# Redesigning a nanobody against a Rhodobacterales phage tail protein

The surface this nanobody covers is mostly helical, with loops along its edges. It offers small alanine, glycine and threonine residues, some larger hydrophobic side chains and a few charges. It belongs to a phage tail protein from Rhodobacterales, and the sequence used may be just one domain.

Target: MTQLVLNALTDHYNRLRLQCYVVPGITQADGGPLEIYYDPPTNAQGNEIQTRAKGNTALTTLYTVLLLAKDKDGNRLFDDSAGTVQALTENVPGRVLTGIAAAIMTFSDGAKLGNSSSPAPTPDLSTG

Starting nanobody (VHH): EVQLQASGGGFVQPGGSLRLSCAASGSISSIGIVGWFRQAPGKEREFVSAITTRLVPLSYYADSVKGRFTISRDNSKNTVYLQMNSLRAEDTATYYCAPVKDILDPLKDVYWGQGTQVTVSS

All structures and effects on binding here are a model's educated guesses, not measurements. Residues are numbered sequentially along each chain, without an antibody numbering scheme. Every replacement is in the binder, and each variant is compared with its parent, the best design up to that point.

## Valine in place of Tyr111

Q: The binder's Tyr111, in CDR3, rests against target Pro119. What does valine do here?

A: The variant performs about equally in silico, and the parent stays. The pose shifts and Val111 has no consistent target contact, suggesting that the ring's contact with the proline is worth little.

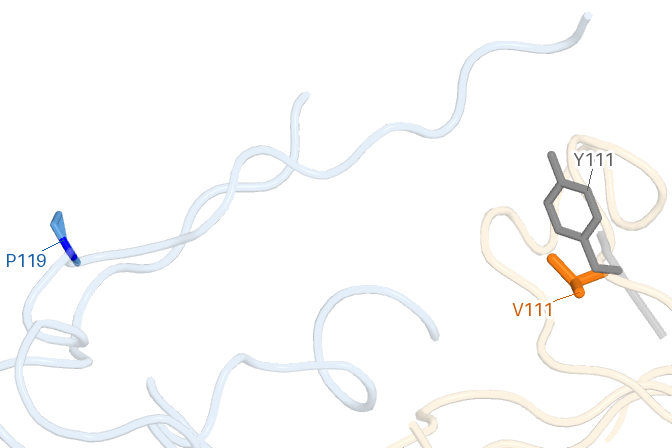
Valine in place of Tyr111 near target Pro119, with the old side chain gray, the new one orange and target residues blue. Dashes in these pictures mark polar contacts in a single prediction; a bond that most other predictions lack is treated as absent in the text.

## Isoleucine in place of Pro99, threonine in place of Ile103

Q: In CDR3, Pro99 touches target Asn115, while Ile103 lies against target Thr98 and Ala102. How does the binder fare with isoleucine and threonine, respectively?

A: It is expected to be a much weaker binder, so neither is kept. The model cannot place it reliably. Losing proline may loosen the loop, and threonine offers less hydrophobic surface, but the two effects cannot be separated.

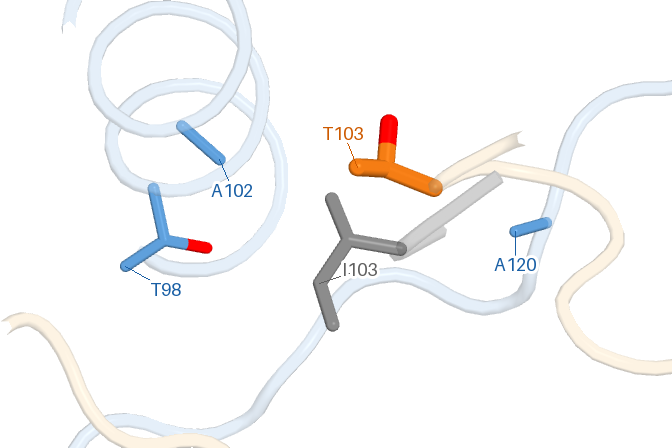
Threonine in place of Ile103, with target Thr98, Ala102 and Ala120.

## Valine in place of Ile33

Q: Ile33 in CDR1 presses against target Thr106. What follows from valine, which is one carbon smaller?

A: The variant is far inferior by the score and is dropped. Its position on the target becomes uncertain. Isoleucine's extra carbon may be needed to reach Thr106 or to support the binder's own loops.

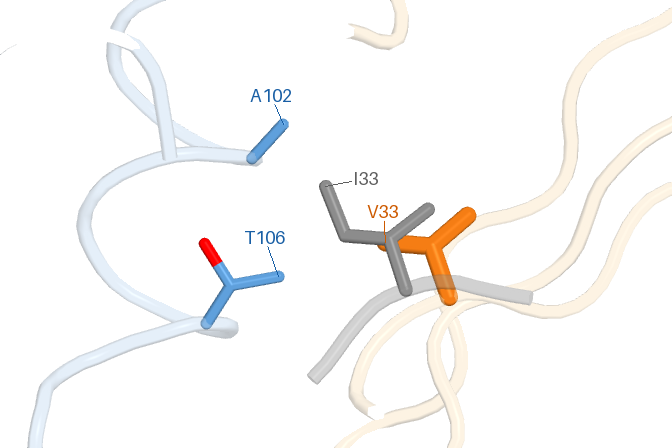
Valine in place of Ile33, with target Ala102 and Thr106.

## Leucine in place of Gly32

Q: Gly32 in CDR1 only grazes target Thr106. What is the effect of leucine?

A: Leucine is predicted to strengthen binding, and this variant becomes the parent. Leu32 packs against Thr106, probably covering surface that glycine, with no side chain, leaves exposed. The pose shifts, and binder Leu104 loses touch with target Pro24.

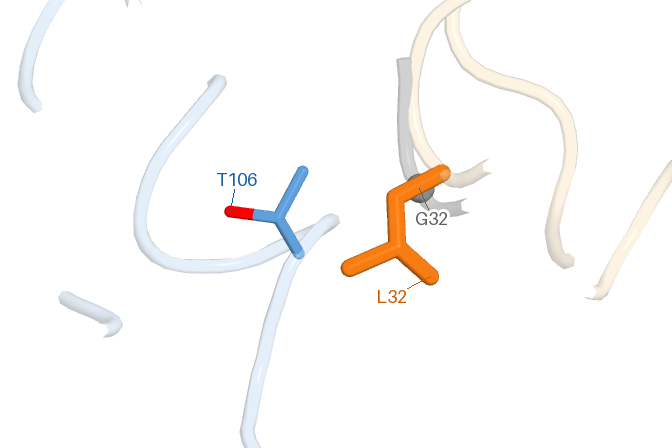
Leucine in place of Gly32, with target Thr106.

## Asparagine in place of Arg54

Q: Arg54 in CDR2 lies against target Phe107, hydrogen-bonds to its backbone and forms a salt bridge with target Asp109. How does asparagine compare?

A: It underperforms badly in silico and is discarded. No dependable pose emerges. Asparagine can form hydrogen bonds, but it is short and neutral, so it probably cannot reproduce arginine's reach and charge pairing.

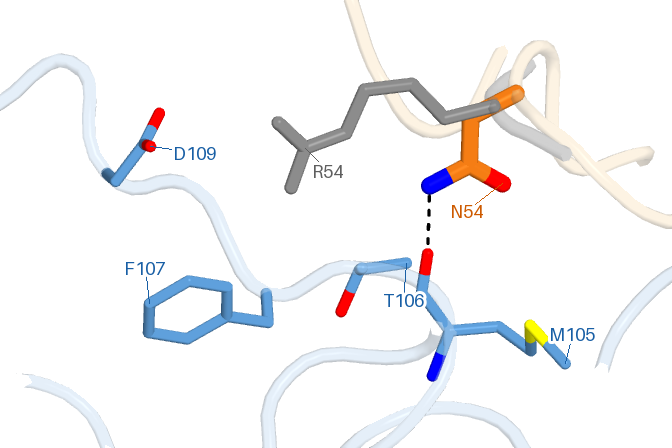
Asparagine in place of Arg54, with target Met105, Thr106, Phe107 and Asp109.

## Isoleucine in place of Leu58, methionine in place of Ser59

Q: In CDR2, Leu58 contacts target Thr60, Ala101 and Met105, and Ser59 just brushes target Thr57. What happens with isoleucine at 58 and methionine at 59?

A: The pair is superior by the score, and both carry forward. Ile58 sits on target Ala101, Ala102 and Met105, while Met59 packs against Thr57. As the pose adjusts, binder Thr52 reaches target Ala102, binder Tyr60 hydrogen-bonds to target Arg95, and binder Val56 leaves target Gln50. Closer hydrophobic packing is a plausible reason, though neither replacement can be credited alone.

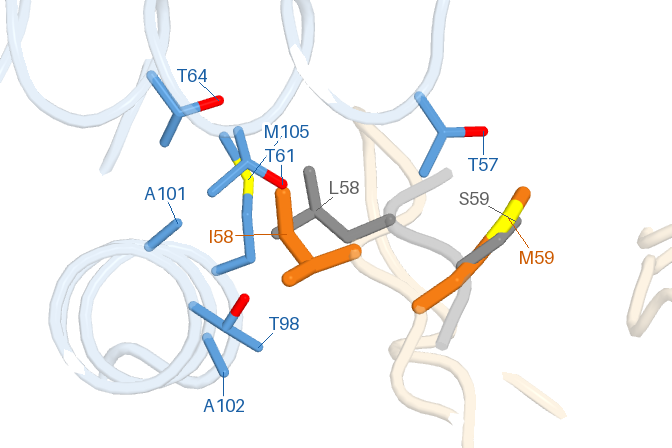
Isoleucine in place of Leu58 and methionine in place of Ser59, with target Thr57, Ala101, Ala102 and Met105.

## Phenylalanine in place of Ile58

Q: The binder's Ile58 now meets target Ala101, Ala102 and Met105. How does an aromatic ring do there?

A: A much weaker binder is expected, and isoleucine stays. The model finds no convincing arrangement for the complex. The rigid ring is probably too bulky for a spot so close to the target helix.

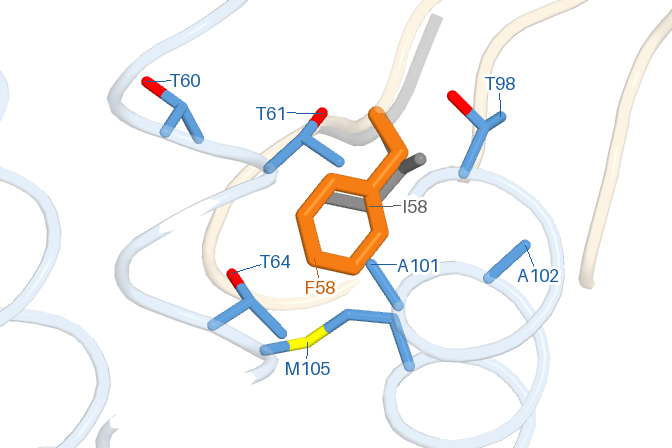
Phenylalanine in place of Ile58, laid onto the parent's pose, with target Ala101, Ala102 and Met105.

## Valine in place of Leu55

Q: In the parent, Leu55 of CDR2 touches target Pro41, Asn43 and Phe107. What does the shorter valine bring?

A: The variant outperforms its parent in silico and takes over that role. In a shifted pose, Val55 keeps target Pro41 and exchanges Asn43 and Phe107 for Met105. A compact, branched side chain may fit more snugly between the proline and the methionine.

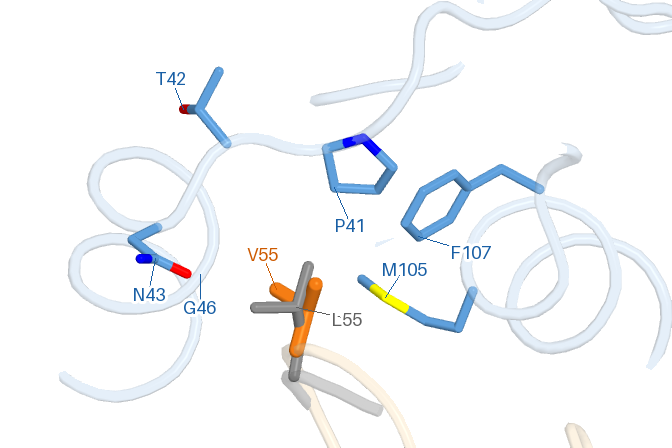
Valine in place of Leu55, with target Pro41, Asn43, Met105 and Phe107.

## Proline in place of Tyr111

Q: In this parent, the binder's Tyr111 has no lasting contact with the target. What does proline do?

A: Proline is predicted to weaken binding sharply and is not retained. The pose becomes unreliable, which contacts do not explain. Since valine was tolerated in an earlier parent, the cause may be proline's restricted backbone distorting the base of CDR3.

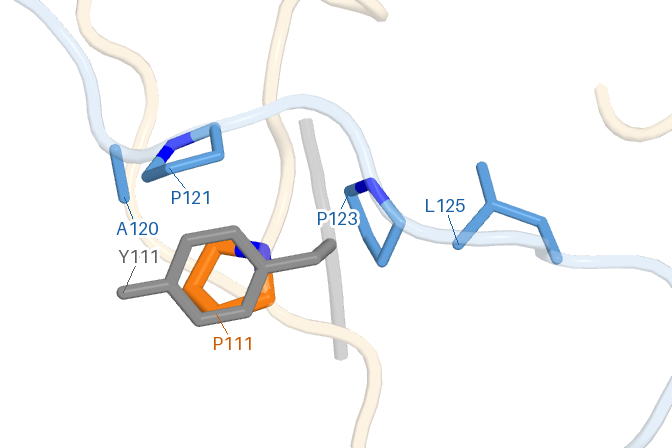
Proline in place of Tyr111, laid onto the parent's pose, with target Ala120, Pro121, Pro123 and Leu125.

## Histidine in place of Arg54, threonine in place of Leu104

Q: Arg54 engages target Phe107 and Asp109, while Leu104 in CDR3 rests on target Arg95 and Gly99. How do histidine at 54 and threonine at 104 fare?

A: By the score they are far inferior, and the parent stands. The binder has no trustworthy placement. Histidine is shorter than arginine and mostly uncharged, and threonine is smaller and more polar than leucine. Either could be responsible.

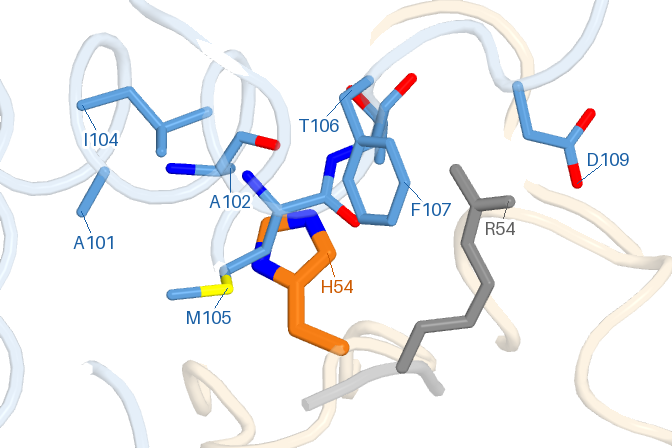
Histidine in place of Arg54, laid onto the parent's pose, with target Met105, Phe107 and Asp109.

## Valine in place of Arg54, phenylalanine in place of Leu104

Q: Arg54 again starts on target Phe107 and Asp109, and Leu104 on target Arg95 and Gly99. What if they become valine and phenylalanine, respectively?

A: This variant underperforms by a wide margin in silico and is set aside. Its docking is uncertain. Valine cannot make a salt bridge, which might alone account for the result, so little can be concluded about phenylalanine at 104.

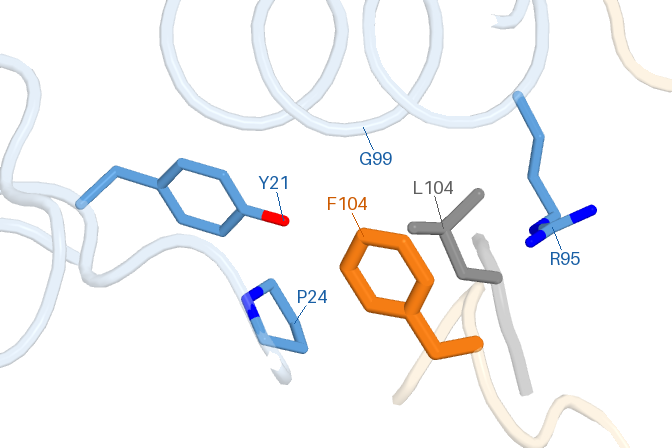
Phenylalanine in place of Leu104, laid onto the parent's pose, with target Tyr21, Pro24, Arg95 and Gly99.

## Valine in place of Lys101

Q: The binder's Lys101, in CDR3, makes no regular contact with the target. What is the effect of valine?

A: Predicted binding weakens greatly, so lysine remains. The model settles on no clear pose, and the contacts offer no explanation. Lysine may help shape CDR3 or contribute through its charge.

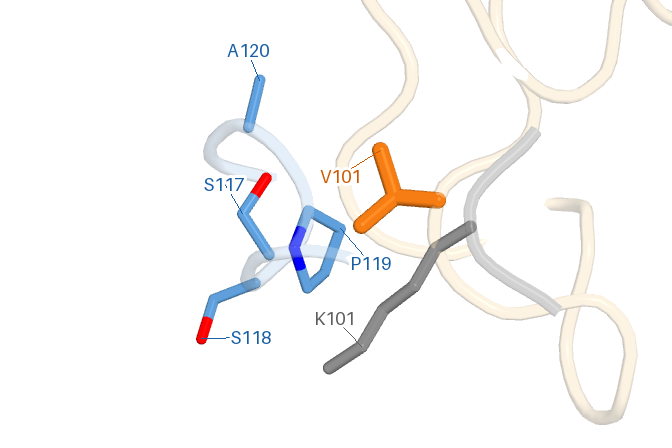
Valine in place of Lys101, laid onto the parent's pose, with target Ser117, Ser118, Pro119 and Ala120.

## Proline in place of Ile58

Q: In the current pose, Ile58 touches target Thr64, Ala101, Ala102 and Met105. How does proline compare?

A: The variant is much inferior by the score and goes no further. No reliable complex is predicted. Proline has less reach and no backbone NH, so it may both leave a gap and bend CDR2.

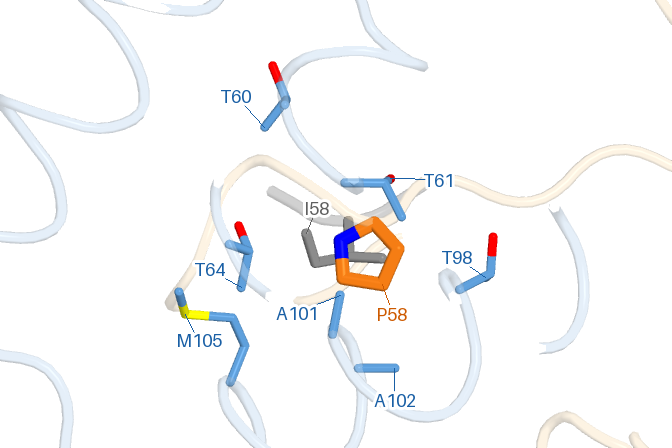
Proline in place of Ile58, laid onto the parent's pose, with target Thr64, Ala101, Ala102 and Met105.

## Valine in place of Leu104, glutamate in place of Asp109

Q: Leu104 lies on target Arg95 and Gly99, while the binder's own Asp109, in CDR3, has no stable target contact. What follows from valine at 104 and glutamate at 109?

A: Together they are predicted to weaken binding severely, and neither is adopted. The pose is left in doubt. Valine may fall short of the target helix, or the longer glutamate may disturb CDR3.

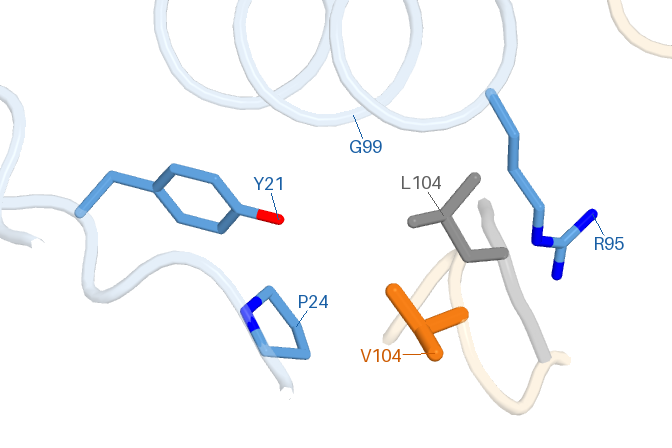
Valine in place of Leu104, with target Tyr21, Pro24, Arg95 and Gly99.

## Valine in place of Asp109

Q: The binder's Asp109 has no steady partner on the target. What happens when it alone becomes valine?

A: The result is expected to be a far weaker binder, and the parent is kept. The model cannot position it with confidence, and no lost target contact accounts for that. Aspartate may help hold CDR3 in shape, which is a further reason not to blame the preceding result on position 104 alone.

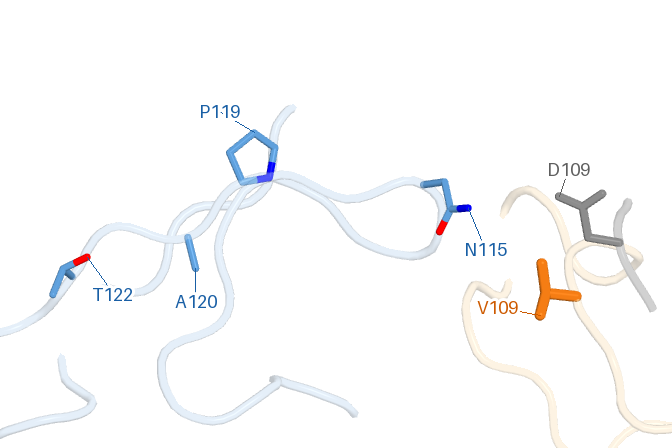
Valine in place of binder Asp109, with target Asn115, Pro119, Ala120 and Thr122.

## Glutamate in place of Ile58

Q: Ile58 sits among target Thr64, Ala101, Ala102 and Met105. How does glutamate do in this setting?

A: Glutamate underperforms heavily in silico, so isoleucine remains. A well-defined pose is lacking. Burying a negative charge among these uncharged, largely nonpolar neighbors is probably costly.

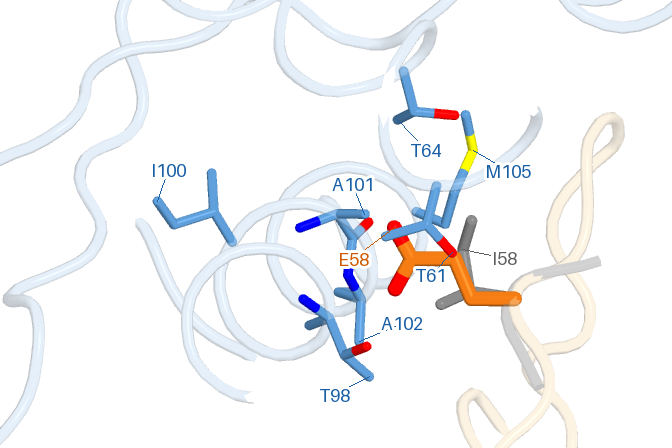
Glutamate in place of Ile58, laid onto the parent's pose, with target Thr64, Ala101, Ala102 and Met105.

## Alanine in place of Val55

Q: The binder's Val55 contacts target Pro41 and Met105. What does alanine do here?

A: Alanine is far inferior by the score, and valine stays. The binder's placement becomes unclear. Since valine also outperforms leucine, this site seems to favor an intermediate size, with a lone methyl too small to fill it.

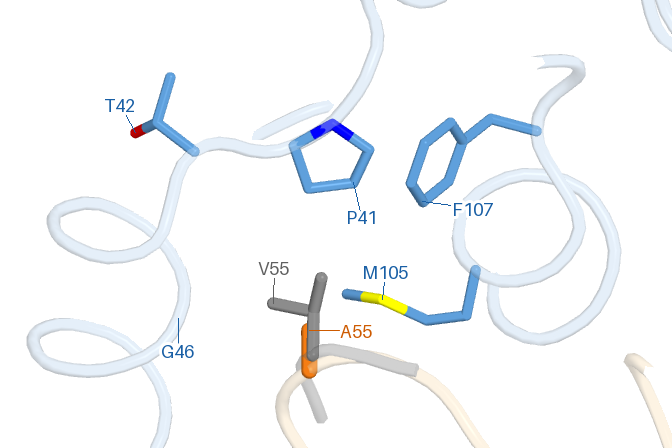
Alanine in place of Val55, laid onto the parent's pose, with target Pro41, Gly46, Met105 and Phe107.

## The resulting design

The best design has leucine in place of Gly32, valine in place of Leu55, isoleucine in place of Leu58 and methionine in place of Ser59. It is far superior to the start by the score, and the model is confident of its interface.

Final sequence: EVQLQASGGGFVQPGGSLRLSCAASGSISSILIVGWFRQAPGKEREFVSAITTRVVPIMYYADSVKGRFTISRDNSKNTVYLQMNSLRAEDTATYYCAPVKDILDPLKDVYWGQGTQVTVSS

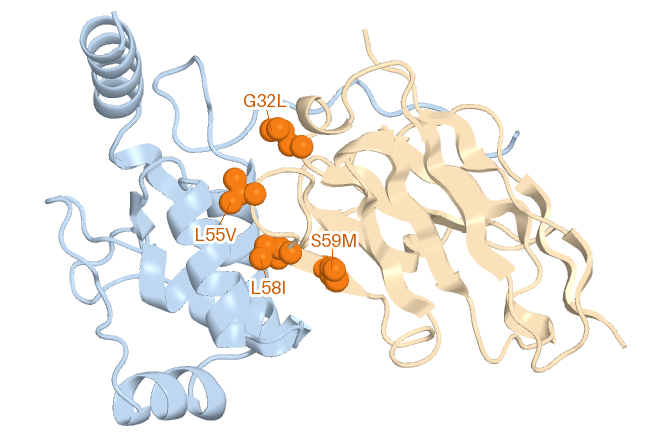
The whole final complex, with the target pale blue, the binder pale orange and side chains that differ from the start as orange spheres.

## What this target wants from a binder

The predictions favor closely fitted aliphatic side chains around target Met105. Binder CDR2 supplies them: Val55 also touches target Pro41, Val56 reaches target Gly46 and Ile49, and Ile58 covers target Thr64, Ala101 and Ala102. Binder Thr52 joins this cluster, and Met59, tested only together with Ile58, extends it to target Thr57. In CDR1, leucine at 32 and isoleucine at 33 are favored against target Thr106.

At binder position 54, the predictions favor arginine, which pairs with target Asp109 and the Phe107 backbone. Every variant without it fares much worse. Binder Tyr60, Ile103 and Leu104 cover the helical stretch from target Arg95 to Ala102, although no variant isolates their individual needs.

The computed results argue against aromatic bulk, proline or negative charge at binder position 58, and against shortening Val55 or Ile33. They also disfavor valine at binder positions 101 and 109 and proline at 111, even though the residues there have no steady contact with the target.